Side-chain replacements in a minibinder against a bacterial DUF2620 protein

Target, a bacterial DUF2620 domain-containing protein (possibly a single domain of it): MKKIVIGGQIDKNEVKDLVEKFSEGQFEIDIKSDLDAAMAVKSGQADYYVGACNTGGGGALAMALALLGRENCVTVSMPGNVMPEAEIRENVQSGKTAFGFTAQHKETVIPIIMDELKKTII

Starting minibinder, 65 residues: DDELRRLIRNFFKEFKRMLAEFRAFAAKSGGDEGRRWLRELYRERRRSLLEMMREYRERERRERQ

The site combined a helical surface of the target (Leu35, Met39, Ala62, Met63, Leu65, Ala66, Leu67 and Arg70) with loops carrying Gln9, Ser33, Asn54, Thr55, Gly57 to Gly59, Met78 and Pro79. The binder laid two helices across it, the first running from the target's Leu67 toward Pro79 and the second returning past the glycine-rich loop to Leu35.

All structures and outcomes here were computed, and no binding was measured. Each mutant carried one replacement and was compared with the parent, the best design up to that point.

1. Glu14 to Gln, in the binder's first helix, left predicted binding about the same. Glu14 had rested against the target's Leu65. The neutral amide kept that contact, reached Gly69 and formed a hydrogen bond to the backbone of Arg70. The binder's Glu21 gained a salt bridge with Arg70, while its Asn10 lost a hydrogen bond to the target's Ala66 backbone. Gains and losses may have cancelled, and Glu14 stayed.

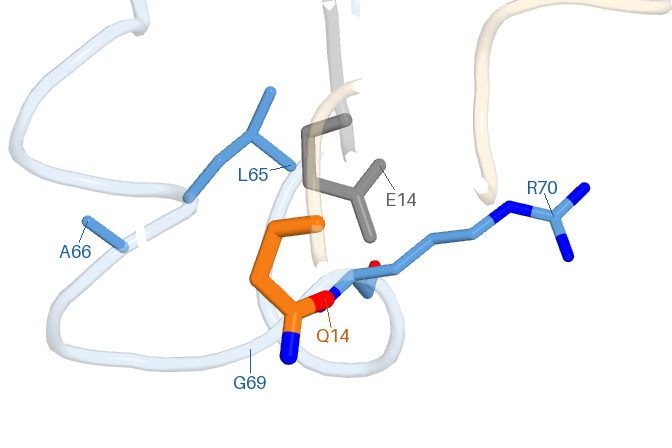
Glu14 to Gln beside Leu65, Ala66, Gly69 and Arg70, with the old side chain in gray, the new one in orange and target residues in blue. Dashes in these pictures mark polar contacts in a single prediction; the description keeps to bonds found in a majority of the models.

2. Ser48 to Gln, in the second helix, was predicted to weaken binding greatly. The serine had formed a hydrogen bond with the target's Gln9, and the mutant gave no reliable bound structure. Glutamine can also form hydrogen bonds but is much longer, so it probably did not fit where a small hydroxyl had. The replacement was dropped.

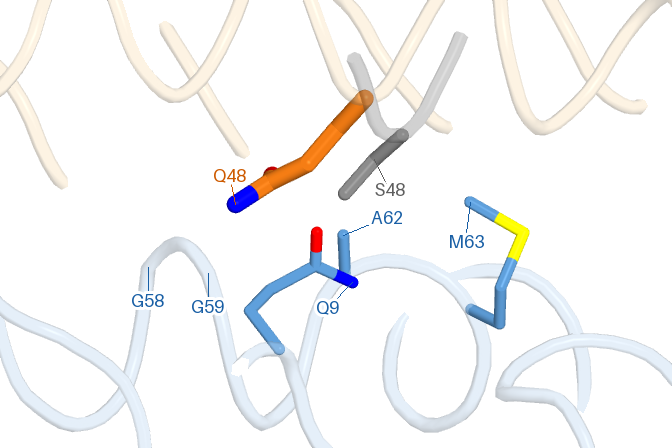
Ser48 to Gln, shown with target Gln9, Gly58, Gly59, Ala62 and Met63.

3. Phe22 to Leu scored far below the parent. The ring, on the first helix, had lain against the target's Thr55 and Met78; with leucine, the binder could not be placed with confidence. Both side chains are hydrophobic, which suggested that the size or flat face of phenylalanine was needed to span these two loops. Phe22 was retained.

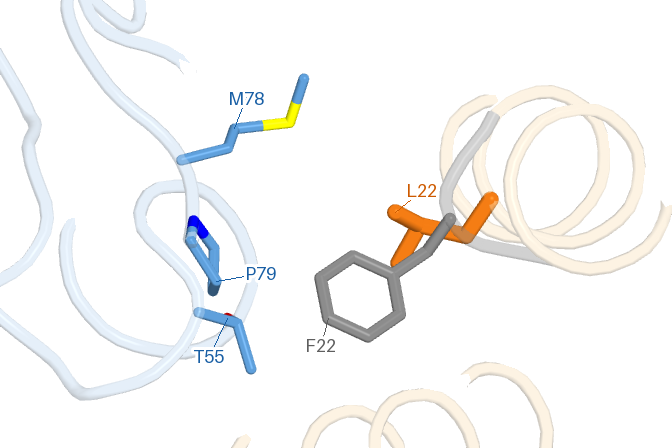
Phe22 to Leu near target Thr55, Met78 and Pro79.

4. Arg17 to Ile was predicted to strengthen binding. On the first helix, Arg17 had held a positive charge close to the target's Arg70. Isoleucine kept the contact without the charge, and the binder's Glu14 now formed a salt bridge with Arg70. Its Phe11 also reached the target's Ala62, although Leu41 lost touch with Gly58. Relief of repulsion was the likely benefit, and this mutant became the parent.

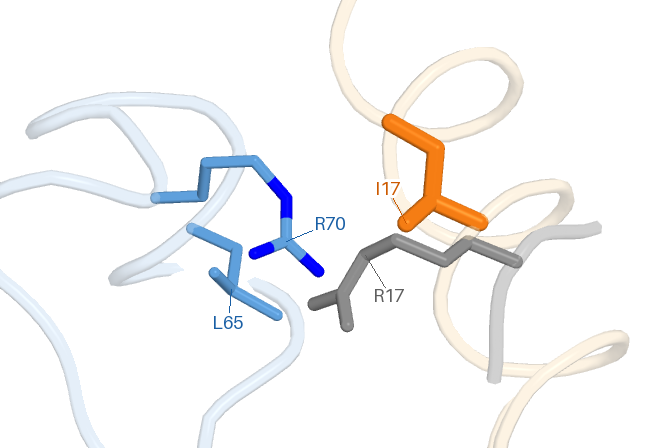
Arg17 to Ile beside target Leu65 and Arg70.

5. Glu55 to Ser, late in the second helix, scored level with the parent. The glutamate had touched the target's Leu35 and formed a hydrogen bond with Ser33. The shorter serine kept only the Leu35 contact, suggesting that the hydrogen bond contributed little. Glu55 was left in place.

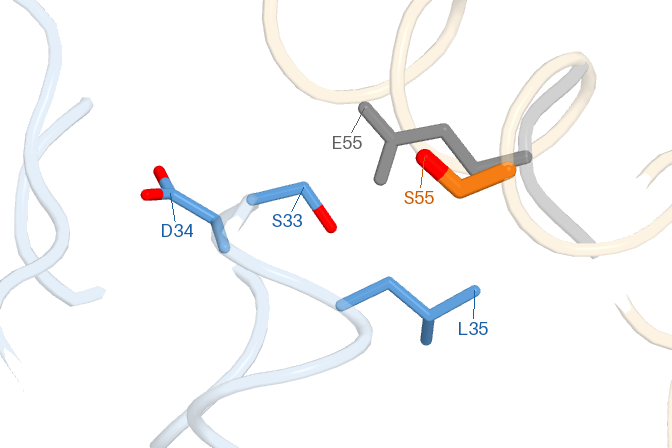
Glu55 to Ser with target Ser33, Asp34 and Leu35.

6. Ile17 to Gln made no appreciable difference to predicted binding. Glutamine leaned on the target's Arg70 as isoleucine had, while the binder's Tyr56 lost contact with the target's Met39. Since a polar and a nonpolar side chain served equally, the earlier gain at position 17 probably came from removing the positive charge. The parent kept Ile17.

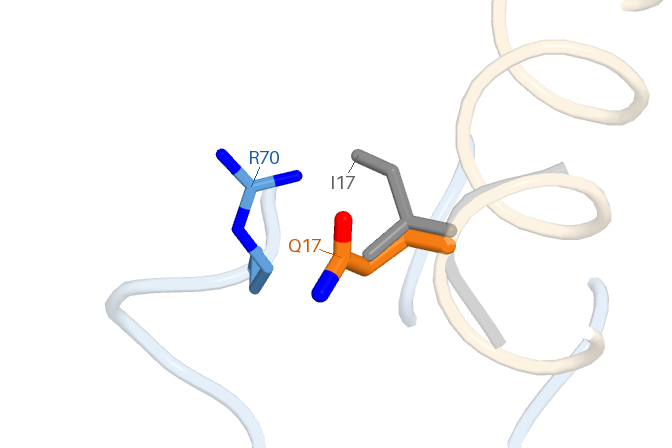
Ile17 to Gln next to target Arg70.

7. Glu55 to Lys neither improved nor impaired predicted binding. Lysine gave up the hydrogen bond to the target's Ser33, stayed against Leu35 and formed a salt bridge with Asp36. Contacts of the binder's Trp37, Leu41 and Glu44 with the glycine-rich loop also shifted. Acidic, neutral and basic residues had now fared alike here, perhaps because water competes for polar contacts at the rim of an interface. The lysine was not adopted.

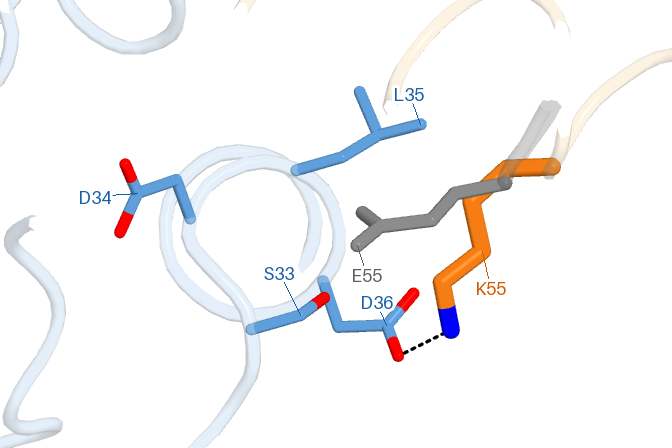
Glu55 to Lys with target Ser33, Asp34, Leu35 and Asp36.

8. Tyr56 to Met scored above the parent. Near the end of the second helix, the tyrosine had touched the target's Leu35 and Met39, whereas methionine touched only Leu35. Farther off, the binder's Glu44 traded contact with the target's Gly58 for Gly59, Trp37 left Thr55, and Arg45 lost a hydrogen bond to the Gly57 backbone. A flexible nonpolar chain may have settled more easily against Leu35, but the contacts did not explain the gain. Met56 was carried forward.

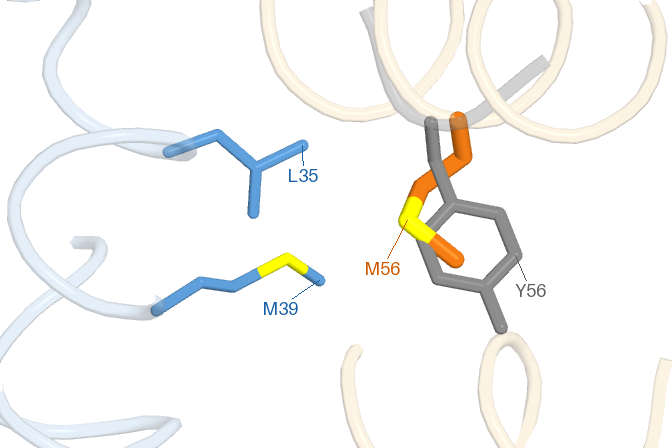
Tyr56 to Met beside target Leu35 and Met39.

9. Phe25 to Trp, late in the first helix, was predicted to impair binding. Phenylalanine had covered the target's Met78 and Pro79. Tryptophan stayed on Pro79 and added a hydrogen bond to its backbone, but lost Met78. The larger ring apparently fitted this nonpolar patch less well, at a cost the new bond did not repay. Phe25 stayed.

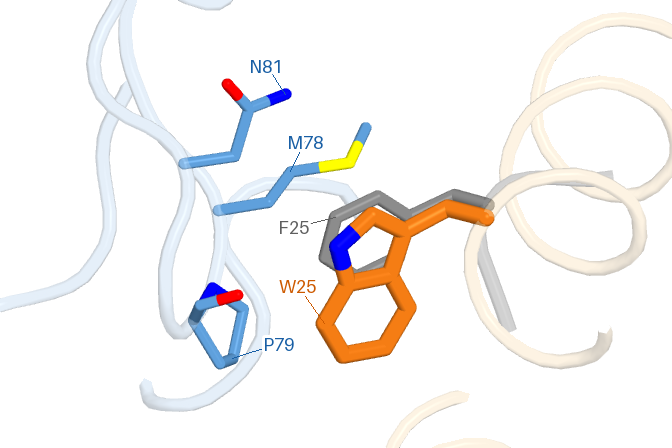
Phe25 to Trp near target Met78, Pro79 and Asn81.

10. Glu44 to His scored far below the parent. From the middle of the second helix, Glu44 had reached among the target's Gln9, Cys53 and glycine-rich loop, with hydrogen bonds to the backbones of Asn54, Thr55 and Gly59 and to the Thr55 side chain. No dependable complex emerged for the mutant. A carboxylate can accept bonds from several backbone NH groups at once, which a largely neutral histidine ring probably could not reproduce. The replacement was discarded.

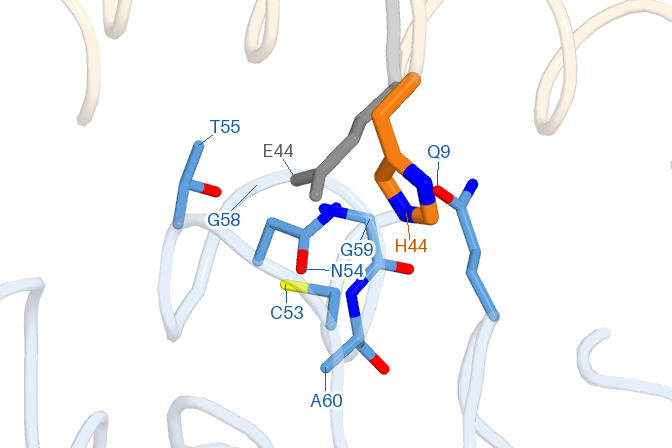
Glu44 to His, with the mutant overlaid on the parent's pose, among target Gln9, Cys53, Asn54, Thr55, Gly58, Gly59 and Ala60.

11. Glu14 to Lys was predicted to weaken binding severely. In this parent, Glu14 both touched the target's Leu65 and paired with Arg70. Lysine lay against Leu65 and Ala66 but had no salt bridge, and the first helix rearranged its contacts: the binder's Leu7 lost the target's Ala66, Asn10 lost its hydrogen bond there, and Met18 moved from Gly57 to Arg70. Bringing a positive charge back near Arg70 was a likely cause. Glu14 was kept.

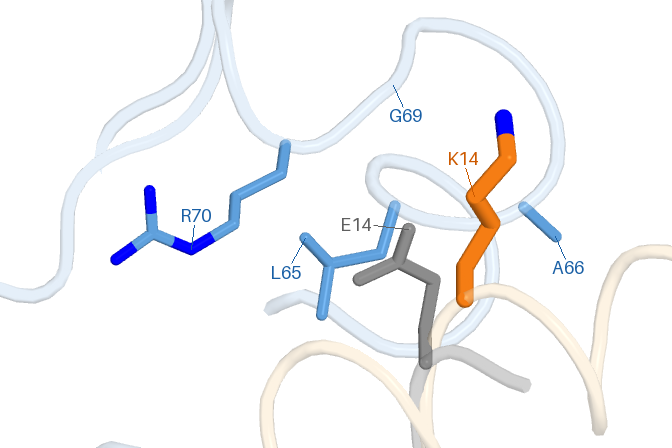
Glu14 to Lys with target Leu65, Ala66, Gly69 and Arg70.

12. Glu14 to Tyr scored below the parent. The ring spread over the target's Leu65, Gly69 and Arg70 but could not form the salt bridge, and the binder's Arg47 lost a hydrogen bond to the target's Gln9 backbone. The broader contact seemed not to make up for these losses, and the tyrosine was set aside.

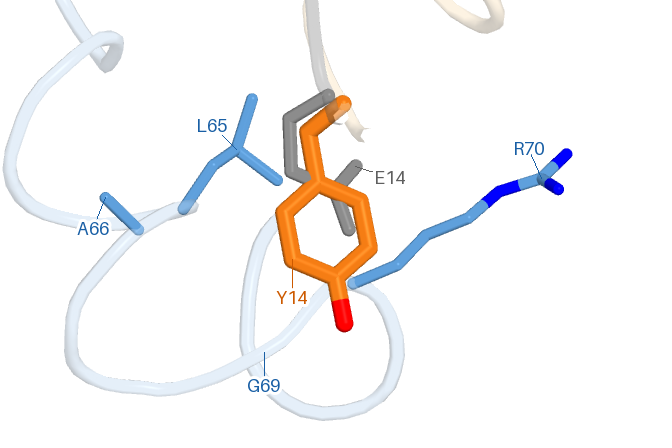
Glu14 to Tyr with target Leu65, Ala66, Gly69 and Arg70.

13. Glu14 to Asp was predicted to impair binding greatly. Aspartate still touched the target's Leu65, but formed a hydrogen bond to the Ala66 backbone in place of the salt bridge with Arg70. It has the same charge as glutamate and is one methylene shorter, so reach probably mattered as well as charge. That would also fit the tolerance of glutamine, which reached the Arg70 backbone, though in an earlier parent that lacked this salt bridge. Glu14 again stayed.

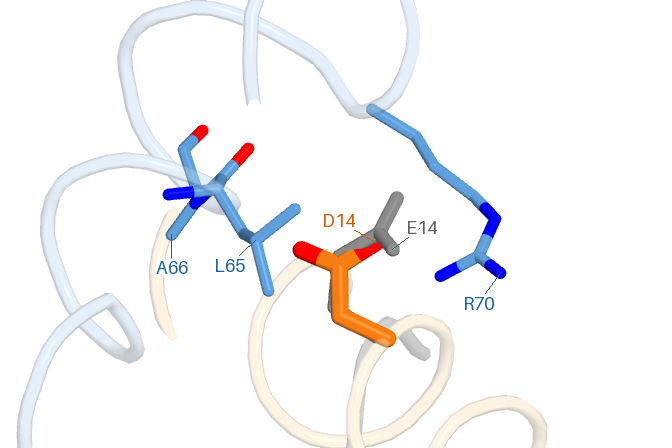
Glu14 to Asp with target Leu65, Ala66 and Arg70.

14. Leu7 to Ile, early in the first helix, was predicted to improve binding. Leucine had touched the target's Ala66 and Leu67, and isoleucine touched only Leu67. Elsewhere, the binder's Phe11 gained contact with the target's Met63, its Met52 reached Leu35, and its Glu51 no longer sat close to the like-charged Asp34. Moving the side-chain branch may have let both helices seat better on the nonpolar surface. This mutant became the parent.

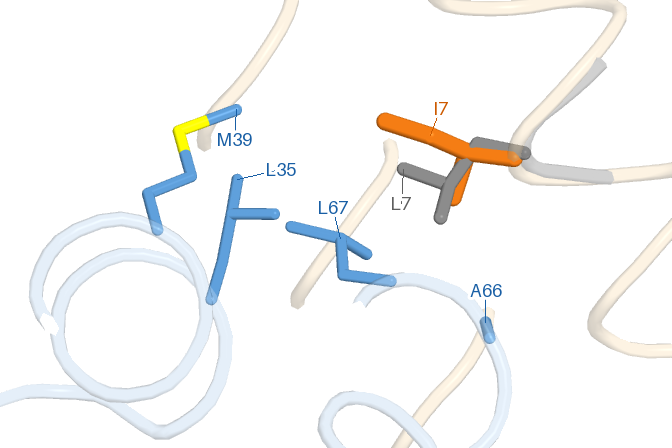
Leu7 to Ile with target Leu35, Met39, Ala66 and Leu67.

15. Glu51 to Gln, in the second helix, scored about the same as the parent. The glutamate had no consistent contact with the target, and glutamine only grazed its Ser33. With Glu51 already clear of the target's Asp34, there was probably little repulsion left to remove. The replacement was not kept.

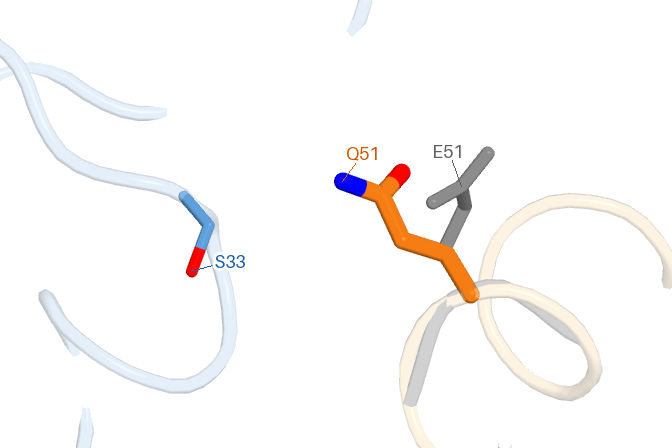
Glu51 to Gln near target Ser33.

16. Trp37 to Leu left predicted binding essentially unchanged. Early in the second helix, tryptophan had rested on the target's Asn54 and Pro79, while leucine met Thr55 and Pro79. The binder's Phe25 shifted from Pro79 to Asn81, and its Leu41 lost Thr55. A smaller nonpolar side chain seemed sufficient here but offered no advantage, so Trp37 remained.

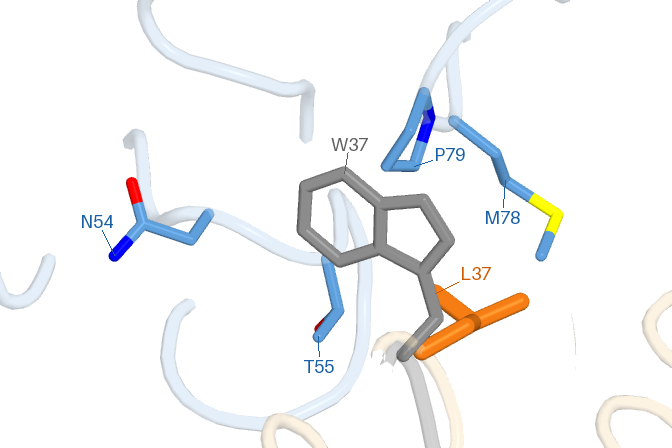
Trp37 to Leu with target Asn54, Thr55, Met78 and Pro79.

The best design was mutant 14, which combined Leu7 to Ile, Arg17 to Ile and Tyr56 to Met. It scored far above the starting design, and its interface was predicted with confidence.

Final sequence: DDELRRIIRNFFKEFKIMLAEFRAFAAKSGGDEGRRWLRELYRERRRSLLEMMREMRERERRERQ

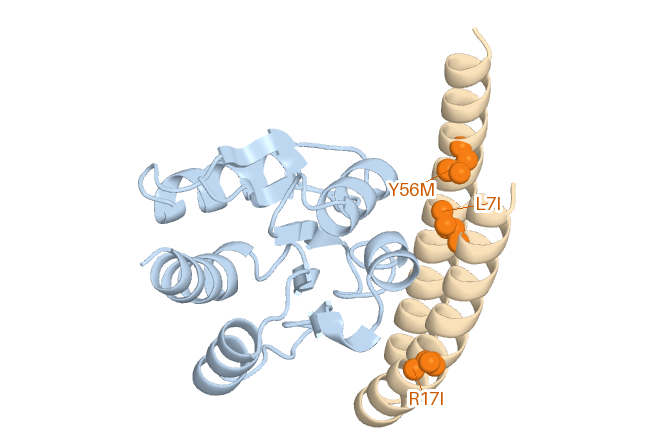
The final complex, with the target in pale blue, the binder in pale orange and the side chains that differ from the start as orange spheres.

At the polar core of the site, the predictions favored binder Glu44 reaching into the target's Asn54 to Gly59 loop, and a small Ser48 bonded to Gln9. On the target's Thr55, Met78 and Pro79, they favored phenylalanine at binder positions 22 and 25. Around the target's Arg70, they favored the full length and charge of Glu14 together with an uncharged residue at 17. On the helical surface, they preferred binder Ile7 against the target's Leu67 and Met56 against Leu35, with the untested Phe11 and Met52 covering Met63. Binder positions 37, 51 and 55 tolerated the replacements tried.

The changes to avoid, by these predictions, were positive charge at binder position 14 or 17, a shorter acid or an aromatic ring at 14, histidine at 44, a long side chain at 48, a smaller one at 22 and a larger ring at 25. An added hydrogen bond or salt bridge did not by itself raise predicted binding; matching shape and removing like charge appeared to count for more.